Scientist: What surface does this antibody Fv cover on its target, the XRE family transcriptional regulator from a Candidatus Saccharibacteria bacterium?

The target sequence: MNEAKLRKSIGSNLQKARKAKRLTQREVAEAVGLTTNYYATLEQGAAIASVETLYAVFKFLGVKASSIFPDRA

The starting design: VH: EVQLLESGGGLVQPGGSLRLSCAASGFTFRIFAMSWVRQAPGKGLEWVSAISYEGDETYYADSVKGRFTISRDNSKNTLYLQMNSLRAEDTAVYYCVKLGGYNVPDFGKYIDSWGRGTTVTVSS VL: QSVLTQPPSVSEAPGQRVTIACSGSSSKIGSSSKSWYQQLPGKAPTLLIYYNDQRPSGVSDRFSGSKSGTSASLAISGLQSEDEADYYCAAFDSDSLRTVFGGGTKVTVL

Here is the predicted structure of the unmutated complex.
């Protein structure tokens, strides 16, 4: 799996988890100390996030790594 | 501006109960974890309890576990602490606090805002 | 005994610099990022430093924080009478929402 495809898969799964909790992008960004624009780019797969940033977002949304990262091909 | 206003403190006999409330404003309450911190007269700060932003996970100091119950009502922007079986050592100023930051080692949470406190006195 | 150890008091003349150590054990709490709180007499604490060395908006650059291993430090330069307060370091337990406080340090301006 190439890096761009991985980022888009992670971003899509973050969006699904956020919407399942009925949270806006602004609310997630506020909760983890990011700008709304930066968080939106994470969901789009357009930005690289540090491990710490991804972990903070995962912890806030209450999701496991297995539910965010794609299955092995 | 973040505002946290505690109420419900007072004088109570040992074995009695009190319910503390904390009215929150100036931030999106439903997305932040909250906590109670207390300070006995002339003593330092002591963590009491914390609650996740959805209210589904609660944590307690060993000294209060089984006697205190933390809760929140996100529709009313209010944090609560039900205190039962009160003891003299529970005498303190109780602070409502808003937690900021991440839940990771080098970028852990911190207390970004404190209320003014409400005084609980447990005395015969 | 607190997991985070601070000196009970420090004092110095106006205009001088004081430092307050916050020493943790080699445990997870000791290696976690530190925050610092100022409590003026009769007042609630307020956030002074977070993530070891970050100042929130409105906190004077006379306050600075640092961390080396399990030891953290708060420095106050240009000491003023309004800096007389109790100062607490704290760490957050990453496995829960628990906050661990140091015992506090009383700063006296001579």
């Amino acid at each position: 799996m190439n890096e761009a495809k991985l980022r888009k898969s992670i971003g899509s799964n973050l969006q699904k988890a956020r919407k399942a909790k009925r949270l806006t992008q602004r609310e997630v960004a506020e909760a983890v100390g990011l700008t709304t624009n930066y968080y939106a780019t994470l969901e789009q797969g357009a930005a690289i996030a540090s491990v710490e940033t991804l972990y903070a977002v995962f912890k806030f949304l209450g999701v496991k790594a297995s539910s965010i990262f794609p299955d092995r091909a | 501006e973040v505002q946290l206003l505690e109420s419900g403190g007072g004088l109570v006999q040992p074995g009695g109960s009190l319910r503390l409330s904390c009215a929150a404003s100036g931030f999106t309450f439903r997305i932040f974890a909250m906590s109670w911190v207390r300070q006995a007269p002339g003593k330092g700060l002591e963590w009491v309890s914390a609650i996740s932003y959805e209210g589904d996970e609660t944590y307690y100091a060993d000294s209060v576990k089984g006697r205190f119950t933390i809760s929140r009502d996100n529709s009313k922007n209010t944090l609560y602490l039900q205190m039962n079986s009160l003891r003299a050592e529970d005498t303190a100023v109780y602070y409502c606090v808003k937690l900021g930051g991440y839940n990771v080692p080098d970028f852990g949470k911190y207390i970004d805002s404190w209320g003014r406190g409400t005084t609980v006195t447990v005395s015969s | 005994q607190s997991v985070l150890t601070q000196p009970p008091s420090v004092s110095e003349a106006p205009g001088q610099r004081v430092t307050i150590a916050c020493s943790g054990s080699s445990s997870k709490i000791g290696s976690s990022s530190k925050s610092w709180y100022q409590q003026l007499p009769g007042k609630a604490p307020t956030l002074l430093i977070y993530y070891n060395d970050q100042r929130p908006s409105g906190v004077s650059d006379r306050f600075s924080g640092s961390k080396s291993g399990t030891s953290a430090s708060l420095a106050i330069s240009g000491l003023q009478s309004e800096d007389e307060a109790d100062y607490y370091c704290a760490a957050f337990d990453s496995d829960s929402l628990r906050t661990v406080f140091g015992g506090g340090t009383k700063v006296t301006v001579l």

Colleague: A mostly helical patch, where the nonpolar Ala31, Val32, Ala56 and Phe60 are flanked by charged residues such as Lys21, Glu27 and Glu30. All three VH loops reach it. Numbering runs sequentially along each chain. Every structure and outcome here is a computational prediction, and none has been measured.

Scientist: What does VH T28P do to the starting design?

Colleague: It is expected to reduce affinity. VH Thr28 hydrogen-bonds to target Glu30, and proline has neither a hydroxyl nor a backbone NH to offer. That may be the cost, though the mutant cannot be placed reliably on the target.

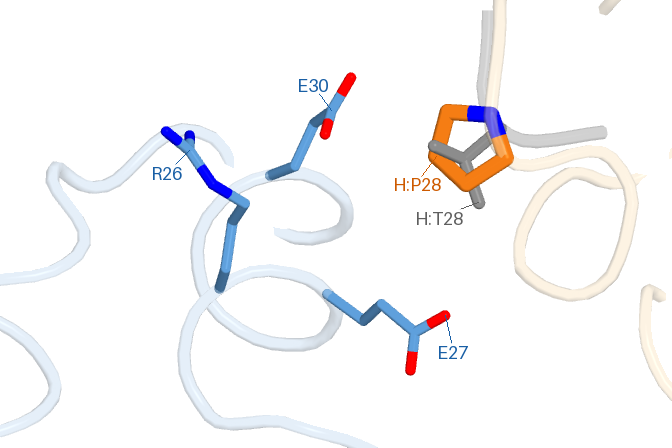
VH T28P near target Arg26, Glu27 and Glu30, with the old side chain gray, the new one orange and target residues blue. In every panel, a dashed line is a polar contact in that particular model; the discussion ignores those that don't recur across predictions.

Scientist: And VH I31V/N103G?

Colleague: That pair is expected to enhance affinity greatly, and it becomes the incumbent. VH Val31 keeps isoleucine's packing on target Ala31 and Phe60 but leaves Glu27 and Glu30. VH Asn103 only grazed target Tyr55 and Lys59, whereas glycine's backbone hydrogen-bonds to Lys59. VH Thr28 also gains a hydrogen bond to target Arg26 and a backbone one to Glu30. Smaller residues may let the loops settle closer, but neither mutation can take the credit alone.

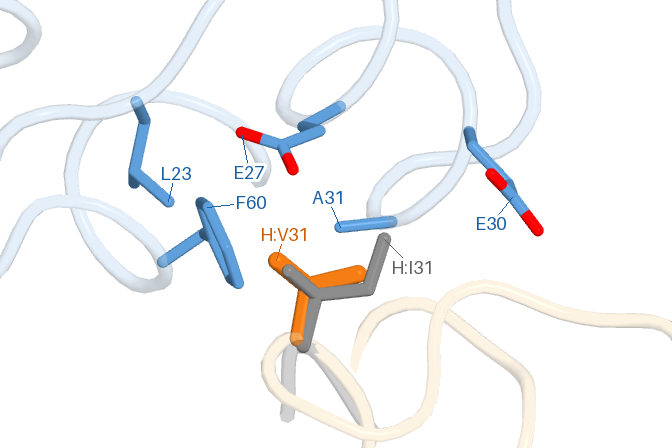
VH I31V beside target Leu23, Glu27, Glu30, Ala31 and Phe60.

Scientist: What about VH E54I on that incumbent?

Colleague: Predicted affinity is essentially unchanged, so the incumbent stays. VH Glu54 forms a salt bridge with target Lys21, which isoleucine hardly reaches. The bridge seems dispensable, perhaps because water competes well for both charges.

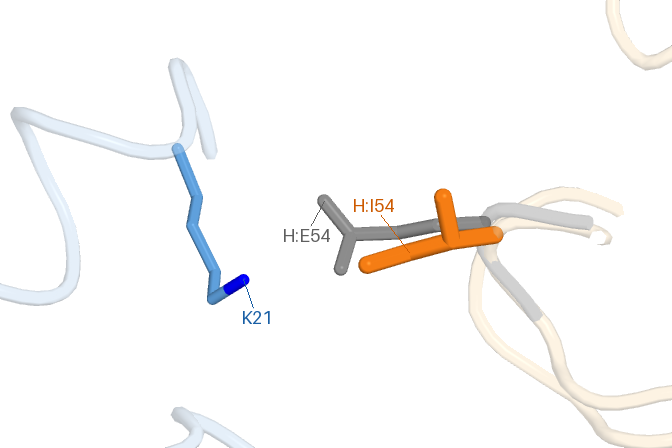
VH E54I next to target Lys21.

Scientist: How does VH E54D/Y102R compare?

Colleague: It is about as likely to bind, by the model, and is not kept. The shorter VH Asp54 loses the Lys21 bridge. VH Tyr102 packed on target Val32 and Ala56, while arginine keeps Ala56 and hydrogen-bonds to Thr53 and the Val32 backbone. VH Val104 also gains Ala56, and the backbone of VL Ser94 bonds to target Lys59. The extra contacts bring no net benefit.

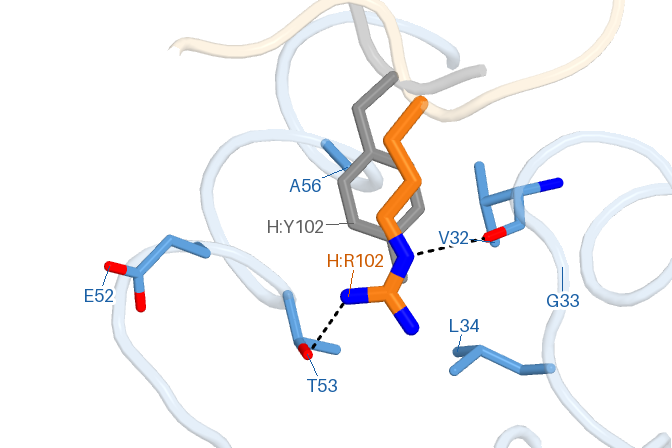
VH Y102R among target Val32, Gly33, Leu34, Glu52, Thr53 and Ala56.

Scientist: Next, VH V31L/Y53W?

Colleague: This mutant is expected to hurt. VH Tyr53 packs on target Phe60 and hydrogen-bonds to its backbone. Tryptophan preserves both and adds Lys21 and Leu23. VH Leu31, however, trades target Ala31 and Phe60 for Glu27 and Glu30, and VH Thr28 loses its Arg26 bond and Glu27 packing. Leaving nonpolar partners for charged ones could be the problem, but leucine is not tested alone.

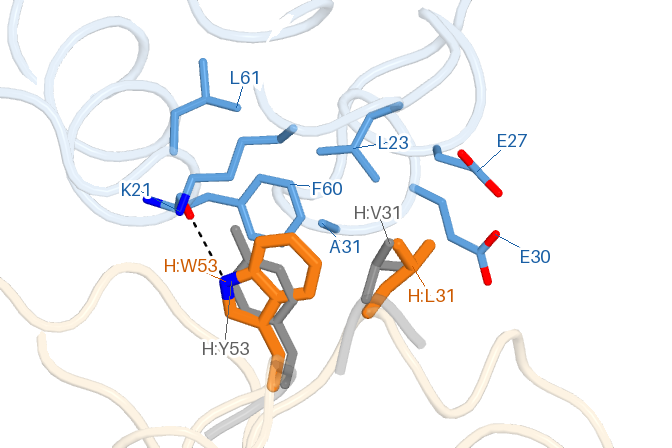
VH V31L/Y53W with target Lys21, Leu23, Glu27, Glu30, Ala31, Phe60 and Leu61.

Scientist: What happens with VH Y53D?

Colleague: It is far less likely to bind, by the model, and no dependable binding mode emerges. Aspartate removes the ring that lay against target Phe60 and would presumably put a charge beside that nonpolar surface.

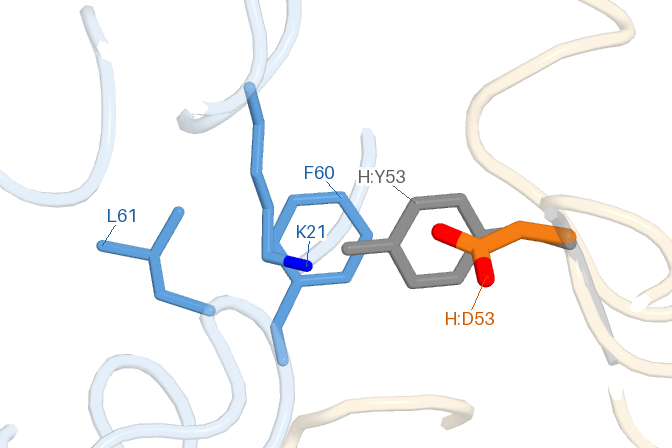
VH Y53D laid onto the earlier design's pose, near target Lys21, Phe60 and Leu61.

Scientist: And the opposite charge, VH Y53R?

Colleague: A large drop in affinity is expected, again with an uncertain placement. Arginine is long and can donate hydrogen bonds, yet it does not stand in for tyrosine. Since both charges fare badly, the missing ring against target Phe60 is the likelier cause.

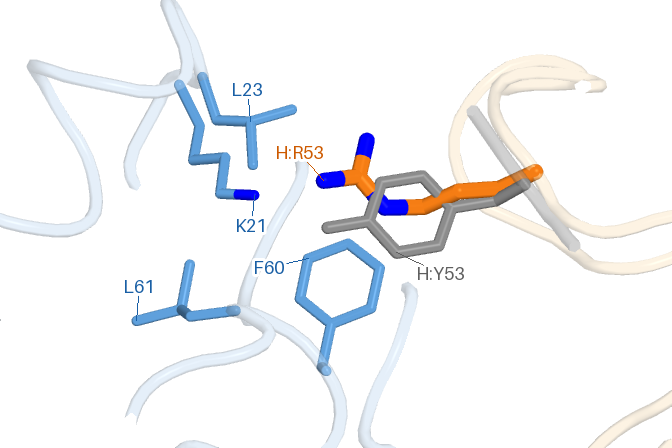
VH Y53R near target Lys21, Leu23, Phe60 and Leu61.

Scientist: Then VH Y53V/F107T?

Colleague: Together they are expected to hurt badly. VH Tyr53 gives up target Phe60, VH Phe107 gives up target Glu52, and neither replacement holds a consistent contact. Valine is nonpolar but probably too short, though either loss could contribute.

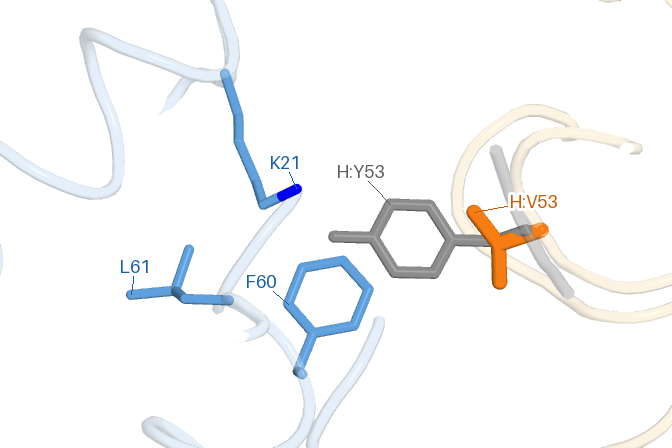
VH Y53V near target Lys21, Phe60 and Leu61.

Scientist: What of VH V31E with VL S94E?

Colleague: Binding becomes much less likely, by the model, and the complex is poorly defined. VH Val31 rested on target Ala31 and Phe60, while VL Ser94 only brushed Lys59. Glutamate at VH 31 would sit near target Glu27 and Glu30, so repulsion is plausible, but the two mutations cannot be separated.

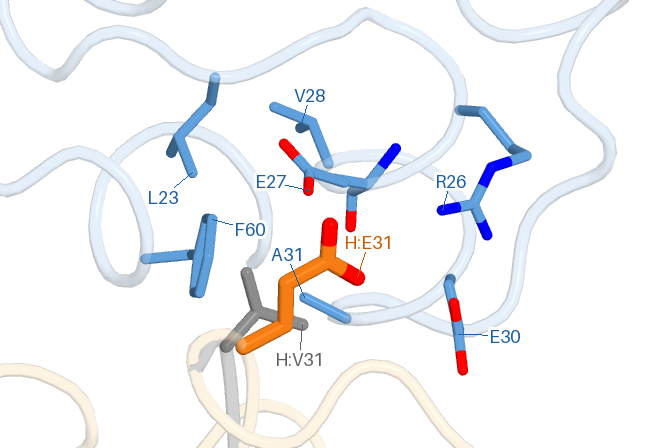
VH V31E laid onto the earlier design's pose, with target Leu23, Glu27, Glu30, Ala31 and Phe60 among the nearby residues.

Scientist: How does VH V104P fare?

Colleague: It is expected to enhance affinity, and it joins I31V/N103G in the new incumbent. VH Val104 packed on target Tyr55, and proline packs on Glu52 instead. VH Tyr102 shifts from target Val32 to Phe60, and VH Phe107 leaves Glu52. Proline restricts the backbone, so it may hold CDR-H3 in a shape that suits this helix.

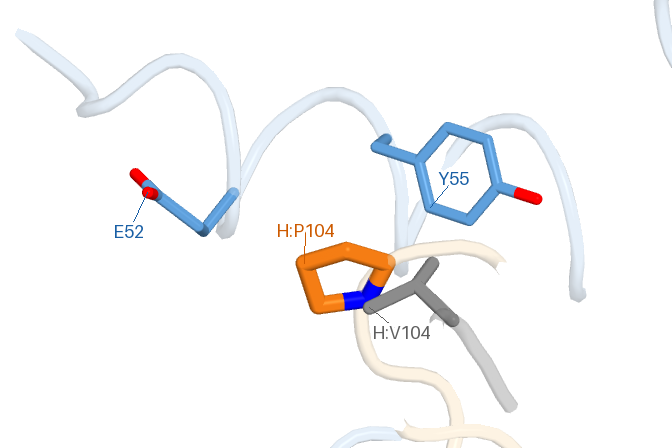
VH V104P beside target Glu52 and Tyr55.

Scientist: From there, VH T28D/Y102W?

Colleague: That is expected to reduce affinity sharply, and no trustworthy pose remains. VH Thr28 bonded to target Arg26 and Glu30 and packed on Glu27, so aspartate would face two like charges. VH Tyr102 fitted against target Ala56, Lys59 and Phe60, where tryptophan may be too bulky. Either could be responsible.

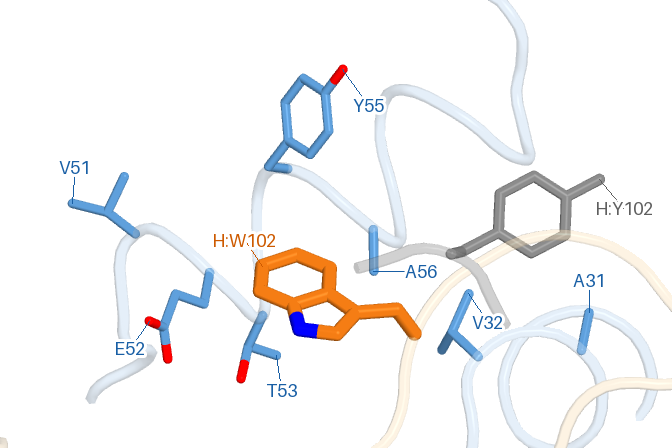
VH Y102W with target residues including Ala31, Val32, Glu52, Tyr55 and Ala56.

Scientist: And VH F32M/Y53E?

Colleague: The model makes this mutant far less likely to bind and cannot settle on a placement. Two rings go at once: VH Phe32 from target Glu30 and Ala31, and VH Tyr53 from Phe60. The result fits the other charged replacements of Tyr53, so it says little about methionine.

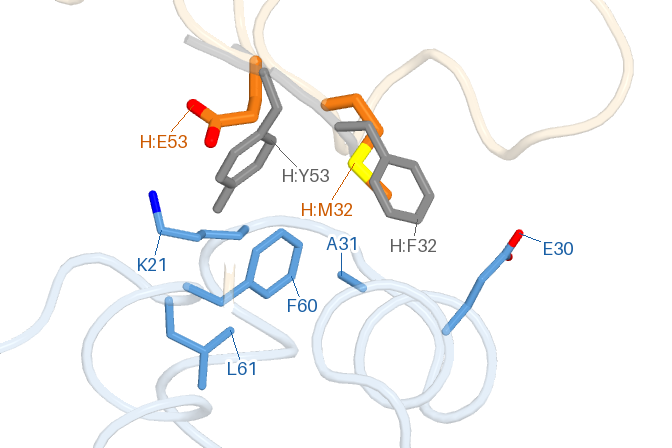
VH F32M/Y53E near target Lys21, Glu30, Ala31, Phe60 and Leu61.

Scientist: What does VH G103S do?

Colleague: It is expected neither to help nor to hurt, and glycine stays. In this incumbent VH Gly103 merely skims target Tyr55, while serine packs on Val32. A small side chain appears to be tolerated.

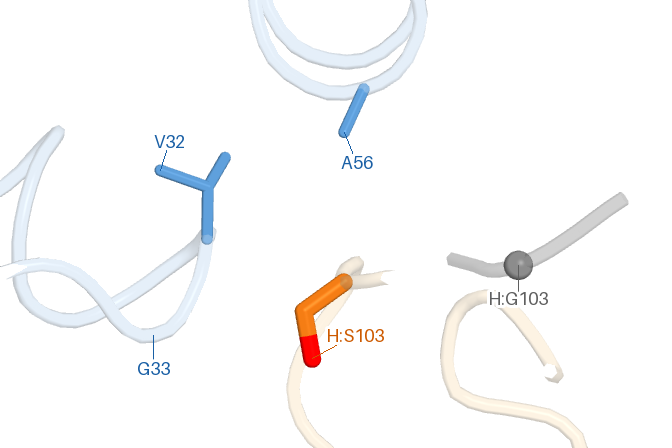
VH G103S near target Val32, Gly33 and Ala56, with the old binder laid onto the new pose.

Scientist: How about VH E54D/Y102F?

Colleague: A large loss of affinity is expected. VH Asp54 again gives up the bridge to target Lys21. VH Phe102 keeps tyrosine's packing on target Ala56, Lys59 and Phe60 and adds Val32, so the contacts do not explain a drop this size. The earlier neutral results at VH 54 cast suspicion on the missing hydroxyl, but they come from a different incumbent.

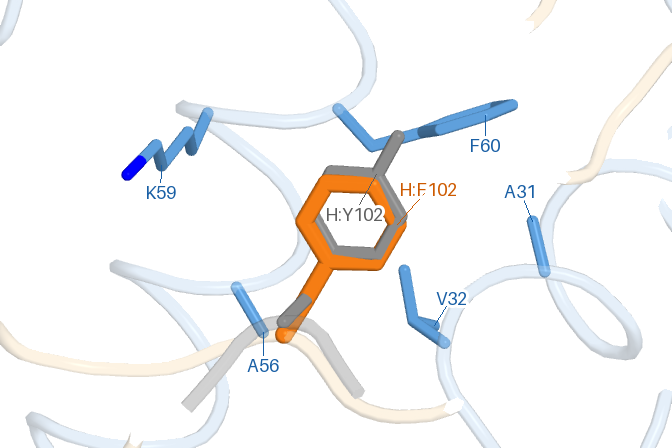
VH Y102F among target Ala31, Val32, Ala56, Lys59 and Phe60.

Scientist: And VH V31I/Y102M?

Colleague: It is less likely to bind, by the model. VH Ile31 reaches target Glu27 and Glu30 again, while VH Thr28 loses its Glu27 packing and its backbone bond to Glu30. VH Met102 keeps target Lys59 and Phe60, drops Ala56 and makes a backbone-to-backbone hydrogen bond with Ala31. As with leucine, a larger residue at VH 31 may unsettle Thr28, though methionine could share the blame.

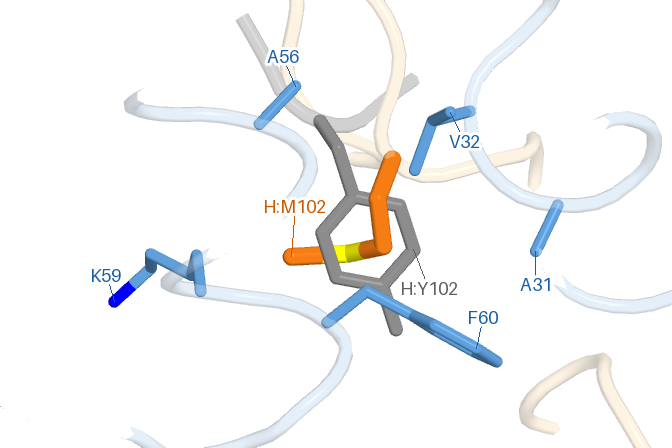
VH Y102M among target Ala31, Val32, Ala56, Lys59 and Phe60.

Scientist: Which design comes out best overall?

Colleague: The one carrying VH I31V/N103G/V104P. It is far more likely to bind than the starting design, by the model, although its predicted interface is only moderately confident.

Its sequence: VH: EVQLLESGGGLVQPGGSLRLSCAASGFTFRVFAMSWVRQAPGKGLEWVSAISYEGDETYYADSVKGRFTISRDNSKNTLYLQMNSLRAEDTAVYYCVKLGGYGPPDFGKYIDSWGRGTTVTVSS VL: QSVLTQPPSVSEAPGQRVTIACSGSSSKIGSSSKSWYQQLPGKAPTLLIYYNDQRPSGVSDRFSGSKSGTSASLAISGLQSEDEADYYCAAFDSDSLRTVFGGGTKVTVL

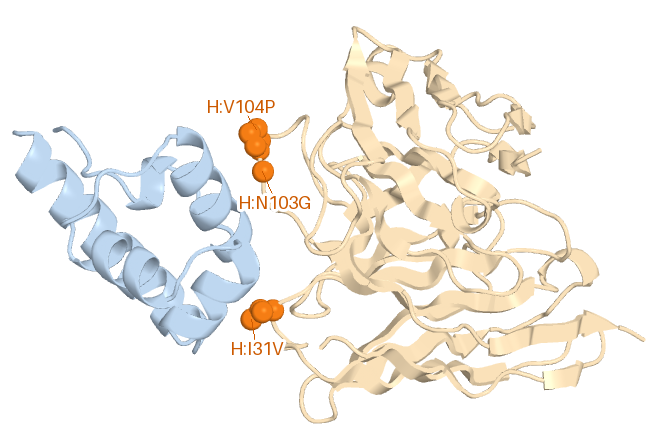
The whole final complex, with the target pale blue, the binder pale orange and the side chains that differ from the start as orange spheres.

Scientist: So what does this target want from a binder?

Colleague: The predictions favor nonpolar packing around target Phe60, from tyrosine at VH 53, a compact valine at VH 31 and tyrosine at VH 102, although arginine at 102 is tolerated in one pairing. Along target Arg26, Glu27 and Glu30, they favor the hydrogen bonds of VH Thr28. VH Arg30 adds a salt bridge to Glu27 and VH Phe32 packs on Glu30 and Ala31, though neither is tested alone. In CDR-H3 they favor glycine or serine at 103 and proline at 104, which lies against target Glu52 while VH Pro105 covers Tyr55. The bridge from VH Glu54 to target Lys21 looks optional.

They argue against charges at VH 53 and proline at VH 28. Less firmly, because the evidence comes from paired mutations, they disfavor acidic residues at VH 28 or 31, anything larger than valine at 31, and other nonpolar residues in place of Tyr102.